# Mutational analysis of a nanobody designed against a Pseudomonas carrier domain

The target was a carrier domain-containing protein from Pseudomonas, and the sequence used may represent a single domain of it. The binding site was mostly helical, with hydrophobic side chains flanked by polar and charged residues.

Target sequence: MGLSVVEISVEAKVAYILSEYLGVSCKLESCLRIVEDLNVDSMGVVEIVVLIGEEFDIEVPPDQVARWRSVMDIINTVQDVLRR

Starting nanobody (VHH): QVQLQESGGGLVQAGGSLRLSCAASGRTDSINDMGWFRKAPGKEREFVAAIKWSSGSTYYADSVKGRFAFSRDNAKNTVYLQMNSLKPEDTAVYYCVAASPDRDPSGNPPFGVYWGQGTQVTVSS

A model of the two together, with the target as the first chain:
């Protein structure tokens, strides 16, 4: 049992949010790239920021959003903010 | 680098109309998309409408399709949201947003999201 319940919950919730936004039924791997693999455009990133912020009741840091490349980056951002 | 200022909010009777404006200033040559989101009391912030800067294509949330029309003034860095057939459920603070540029996987140039301060729209029954 190498992962905490909180970390599993964040990863699962982020994957669910992205799957619902993208309209896909398949599992989203955390290594998938937001632009190249998921075809998320700039307004799509804005929508994801809003969805993530509302789900976790956090303010997503703009400087981290600017550096997001993969689903894992989104997960890491949420985990970092929640540890505050 | 990009500043947004909304205007045109106010109080209106159900079935009425309002036109929101959002003026962009600063590094406006880097804007790739503009959009509107809204936040009602006790509800999550939700997408309303967007316009792709390059194509002029517009996109709407299902709840506003056929009632709202998003447009831009090509001569100005200003976009408009024409809101018709307003319902009490449309009551919210409306936020203008700009996104720039479309993200390069290498992070060049850095992606930016810029929000306005919001304008209150109240629709009375």
């Amino acid at each position: 049992m190498g992962l905490s319940v909180v970390e599993i919950s964040v990863e699962a919730k982020v994957a669910y949010i992205l799957s619902e936004y993208l309209g896909v039924s398949c599992k989203l791997e955390s290594c998938l790239r937001i632009v190249e693999d998921l075809n998320v455009d700039s307004m799509g990133v804005v929508e994801i920021v809003v969805l993530i912020g509302e789900e976790f009741d956090i303010e997503v840091p703009p400087d981290q959003v600017a550096r997001w490349r993969s689903v894992m980056d989104i997960i890491n951002t949420v985990q970092d903010v929640l540890r505050r | 680098q990009v500043q947004l200022q909304e205007s045109g909010g106010g109080l209106v009777q159900a079935g009425g109309s309002l036109r929101l404006s959002c003026a962009a200033s600063g590094r406006t040559d880097s804007i790739n998309d503009m959009g509107w989101f809204r936040k009602a009391p006790g509800k999550e912030r939700e997408f309303v409408a967007a316009i792709k800067w390059s194509s002029g294509s517009t996109y709407y949330a299902d709840s506003v399709k056929g009632r709202f029309a998003f447009s831009r003034d090509n001569a100005k860095n200003t976009v408009y949201l024409q809101m018709n057939s307003l319902k009490p459920e449309d009551t919210a603070v409306y936020y203008c947003v700009a996104a720039s540029p479309d993200r390069d996987p290498s992070g060049n140039p850095p992606f930016g999201v810029y929000w306005g301060q919001g304008t209150q729209v109240t629709v009375s029954s």

All structures and outcomes described here were computed, and none was measured. Residues are numbered sequentially along each chain, not by an antibody scheme. Mutations always refer to the nanobody, and each trial was compared with the parent sequence, the best design up to that point.

In the starting model, nanobody CDR1 and CDR2 faced target D41, S42 and M43. Framework residues F37, R45, F47 and W115 covered target V46, E47, V50 and E54, while CDR3 reached toward target W68 and R69.

## The CDR loops and the polar edge of the site

D33Q+P101F outperformed the starting design in silico and became the parent sequence. In CDR1, D33 had hydrogen-bonded to target S42 and the M43 backbone, but its negative charge lay close to target D41. Neutral Q33 hydrogen-bonded to D41 instead and still packed against M43. In CDR3, P101 had grazed target S42, and F101 found no stable contact. Relief of charge repulsion is a plausible explanation, although the mutations were not tested separately.

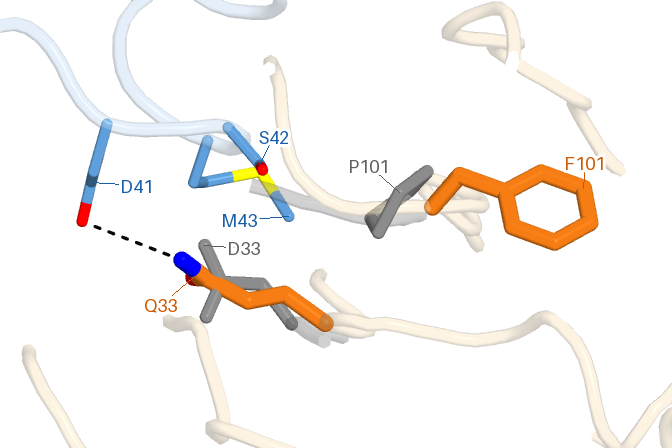
D33Q+P101F near target D41, S42 and M43, with old side chains in gray, new ones in orange and target residues in blue. The close-ups each come from a single predicted structure, whose polar contacts are dashed; a bond that most other predictions lack is treated as absent in the text.

Q33E+D104Y scored below the parent sequence and was dropped. No reliable binding pose was obtained. Q33 had bonded to target D41 and packed on M43, whereas D104 in CDR3 had only brushed target R69. Glutamate may have restored the repulsion with D41, but D104Y could also have contributed.

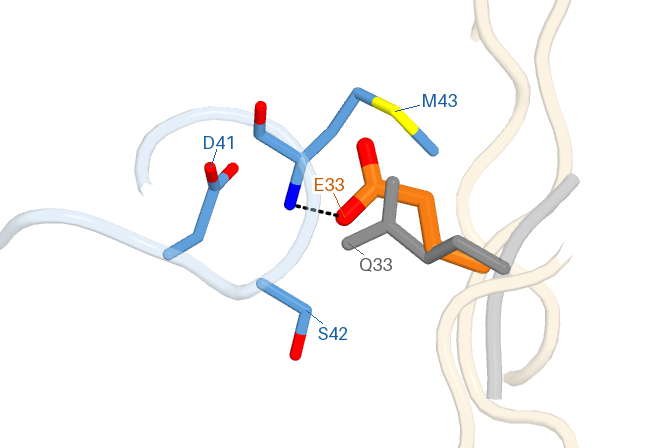
Q33E with target D41, S42 and M43.

W53L+G112D was predicted to be damaging and was not kept. Neither position 53 in CDR2 nor position 112 in CDR3 contacted the target consistently, before or after mutation. Elsewhere, nanobody Y59 gained packing on target M43, and F101 on target V35 and S42, so the contacts did not explain the decline.

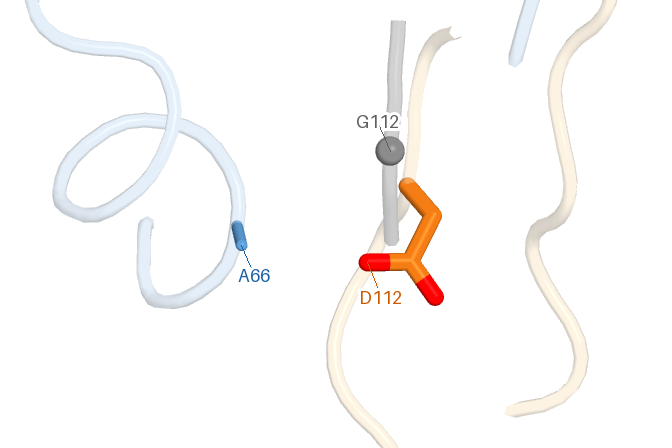
G112D with target A66.

## CDR3 on the hydrophobic face, and CDR1 at target S42

S54A+N108Y+V113I scored above the parent sequence and replaced it. Positions 54 (CDR2) and 108 (CDR3) lacked stable target contacts with either side chain. In CDR3, V113 had packed against target V46, and the larger I113 also reached V49. Fuller coverage of these valines may account for the gain, though the trial did not isolate it.

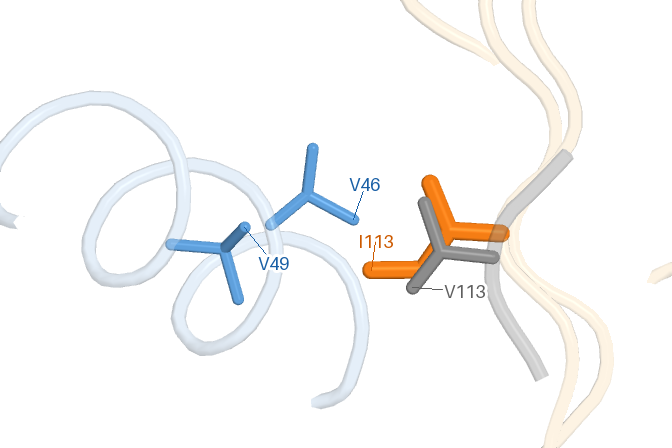
V113I with target V46 and V49.

F111Y underperformed in silico, and phenylalanine was retained. This CDR3 residue had rested on target V65, whereas tyrosine lay against V45 and A66. Nanobody Q33 also lost a hydrogen bond it had been making to target S42, and A50 lost its packing on target M43. The added hydroxyl may have suited this nonpolar surface poorly and shifted the pose.

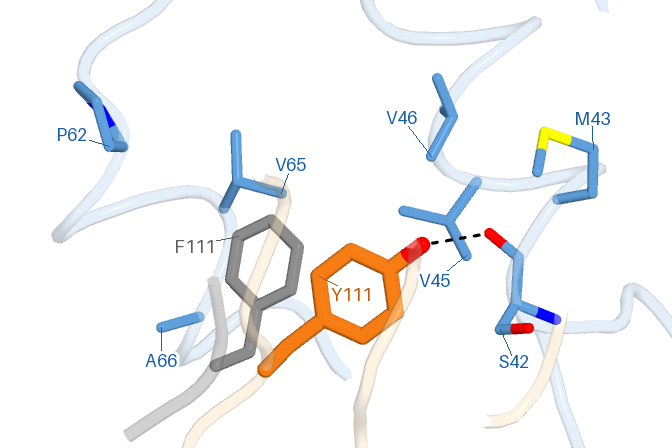
F111Y with target S42, M43, V45, V46, P62, V65 and A66.

N32D was predicted to be advantageous and was carried forward. Both side chains at this CDR1 position packed against target S42 and hydrogen-bonded to it. Farther away, nanobody F111 gained a backbone-to-backbone hydrogen bond with target A66. A carboxylate is a strong acceptor for a serine hydroxyl, which may have steadied the pose.

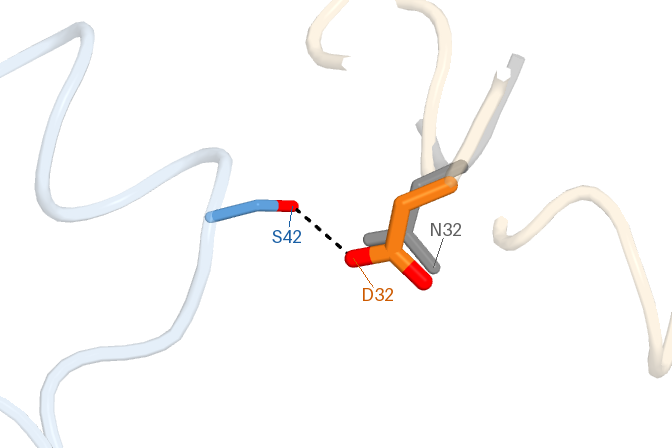
N32D with target S42.

R103L+I113L was predicted to be tolerated, scoring about level with the parent sequence, which stayed in place. Within CDR3, neither R103 nor L103 held a target contact, and L113 covered target V46 and V49 as I113 had. Either aliphatic isomer therefore appeared to fit.

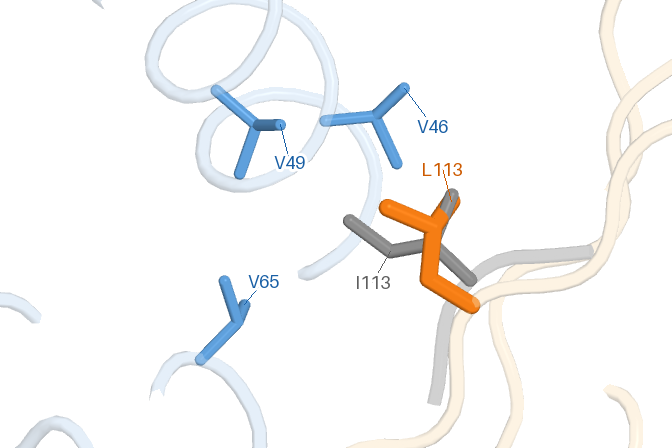
I113L with target V46, V49 and V65.

## The surroundings of target M43

Q33L made the nanobody far less likely to bind, by the model, and was discarded. Q33 had hydrogen-bonded to target D41 and S42 while packing against M43, and with leucine no dependable pose emerged. Leucine's side chain cannot form hydrogen bonds, suggesting that hydrophobic contact alone was insufficient here.

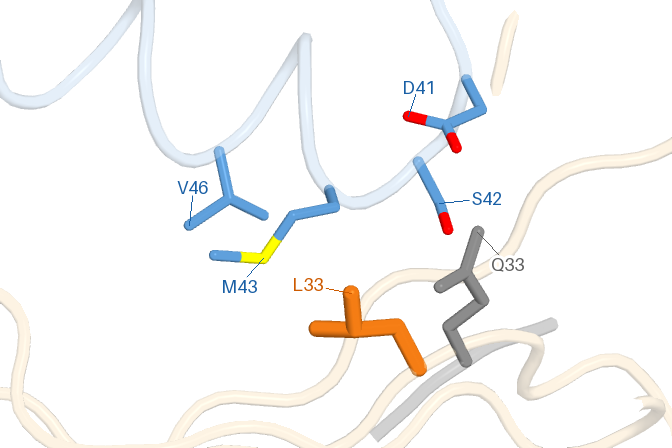
Q33L with target D41, S42, M43 and V46.

Q33N+F111A+I113L scored far below the parent sequence and was set aside. The complex could not be modelled with confidence. The mutations shortened the side chain that bonded to target D41 and S42, and removed the ring that lay on target S42, V45 and V65. Because I113L had been tolerated alongside R103L, the other two mutations were the likelier causes.

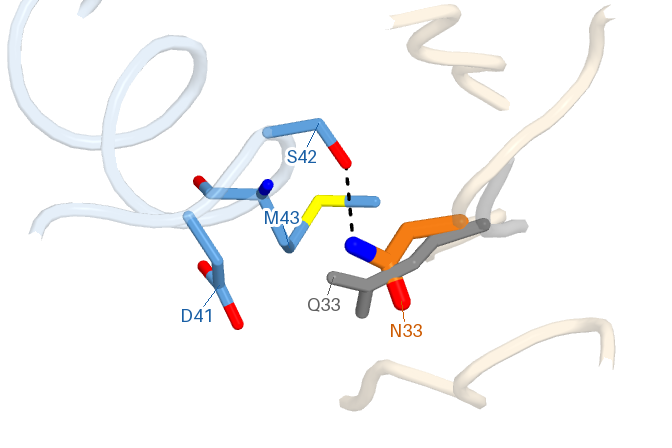
Q33N with target D41, S42 and M43.

G35V was predicted to be severely damaging and was not adopted. G35, in CDR1, had made only marginal contact with target M43, and the valine variant had no reliable pose. Glycine may have left room for the methionine that a branched side chain would occupy.

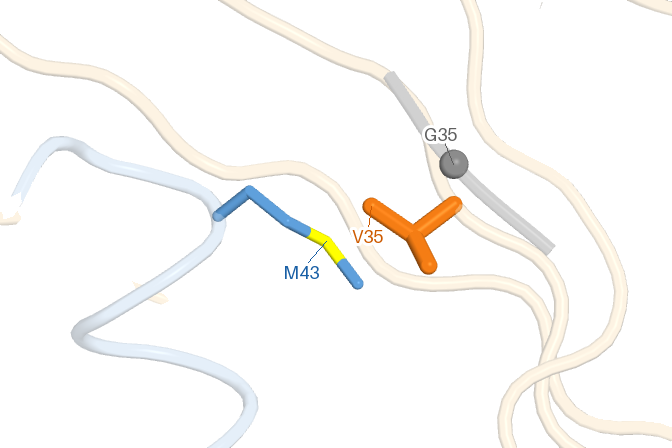
G35V with target M43.

A50G+F101I outperformed the parent sequence in silico, and both mutations were kept. In CDR2, glycine gave up the packing of A50 against target M43. In CDR3, I101 settled against target S42, where F101 had no lasting contact. The gain could reflect this new packing, extra room around M43, or both.

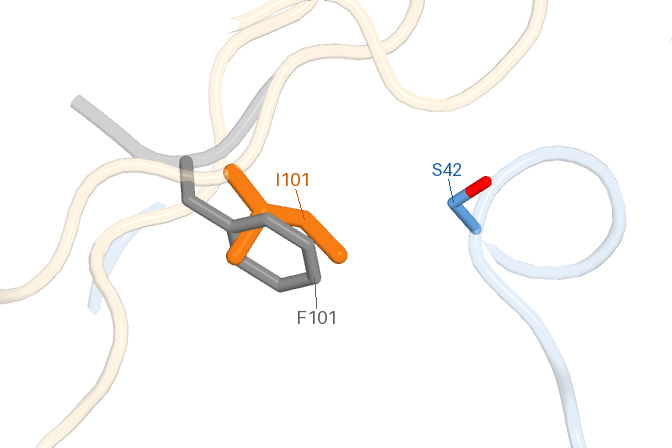
F101I with target S42.

## Contacts with target D41, S42 and V45

D32S+F111L underperformed by a wide margin in silico, leaving the parent sequence unchanged. S32 kept the hydrogen bond to target S42 but lost the packing that D32 had provided. L111 preserved contact with target V45 and the backbone bond to A66, and also touched S42, while nanobody I113 lost contact with target V49. Smaller side chains may have loosened the fit, but their separate effects were unresolved.

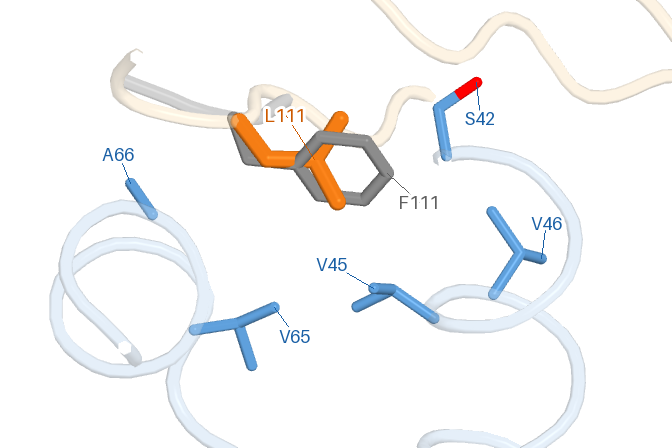
F111L with target S42, V45, V46, V65 and A66.

Q33N alone left the nanobody less likely to bind, by the model, so glutamine stayed. N33 still bonded to target S42 and packed on M43, but no longer bonded to D41. Nanobody K52 formed a salt bridge with D41, apparently without making up the loss. Asparagine is one methylene shorter, so reach as well as polarity seemed to matter.

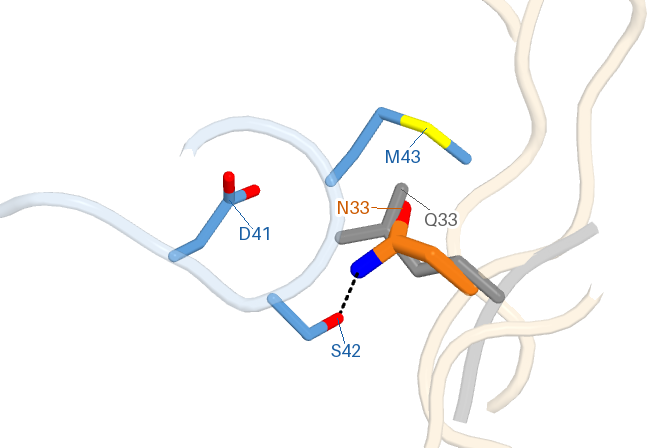
Q33N with target D41, S42 and M43.

## The framework-facing helix and the loop at target R69

G35R scored far below the parent sequence and was rejected. The light contact of glycine with target M43 gave way to a model with no trustworthy pose. As both valine and arginine were damaging here, lack of space was a likelier cause than charge.

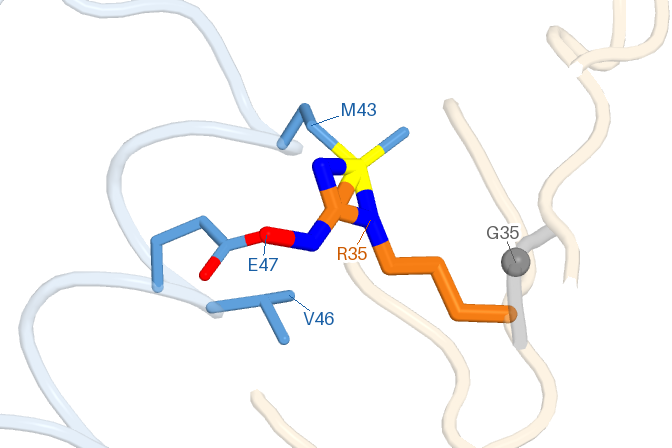
G35R with target M43, V46 and E47.

Y108R scored about the same as the parent sequence and was not taken forward. By this stage Y108 in CDR3 packed against target R69, whereas R108 had no stable contact. That packing therefore appeared to contribute little.

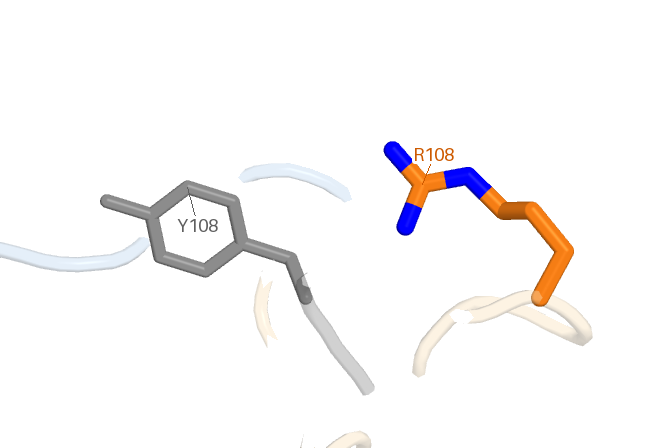
Y108R, with the old nanobody laid onto the new pose and no target residue near enough to be drawn.

P110V was predicted to be advantageous and was retained. In CDR3, P110 had packed against target A66, which V110 only skimmed, but the adjacent F111 gained contact with target W68. Removing the proline constraint may have let the loop seat this ring more favorably.

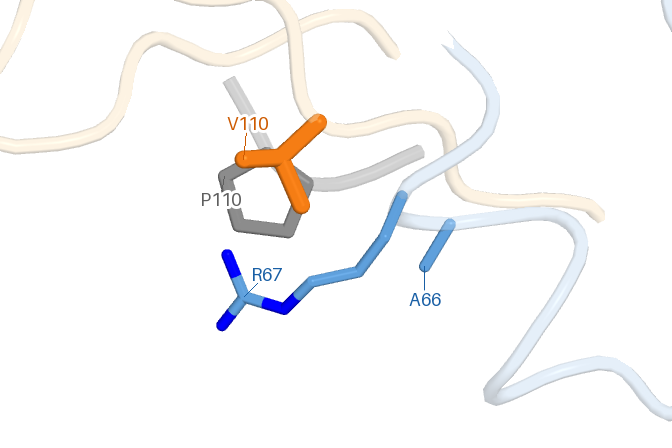
P110V with target A66 and R67.

## The complete interface

The best design combined N32D, D33Q, A50G, S54A, P101I, N108Y, P110V and V113I. It scored far above the starting design in silico, and its interface was predicted with confidence.

Final nanobody: QVQLQESGGGLVQAGGSLRLSCAASGRTDSIDQMGWFRKAPGKEREFVAGIKWASGSTYYADSVKGRFAFSRDNAKNTVYLQMNSLKPEDTAVYYCVAASIDRDPSGYPVFGIYWGQGTQVTVSS

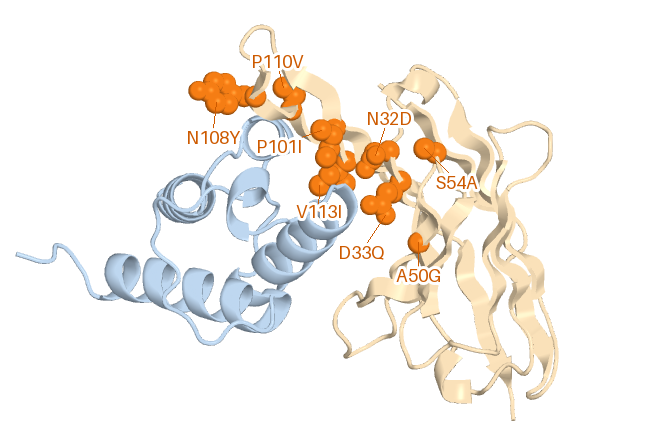
The final complex, with the target in pale blue, the nanobody in pale orange and side chains that differ from the start as orange spheres.

At target D41, S42 and M43, the predictions favored a long, neutral amide at nanobody position 33 and aspartate at position 32. On the hydrophobic face, they favored F111, which finally lay against target V35, V45, A66 and W68, and isoleucine or leucine at position 113 over target V46 and V49. Nanobody F37, V97 and W115 completed the modelled cover of that helix, and D104 formed a salt bridge with target R69, but none of these was tested alone.

The predictions argued against acidic, shorter or purely hydrophobic side chains at nanobody position 33, and against bulk in place of G35 beside target M43. Every design that replaced F111 also scored lower, although only tyrosine was tested by itself.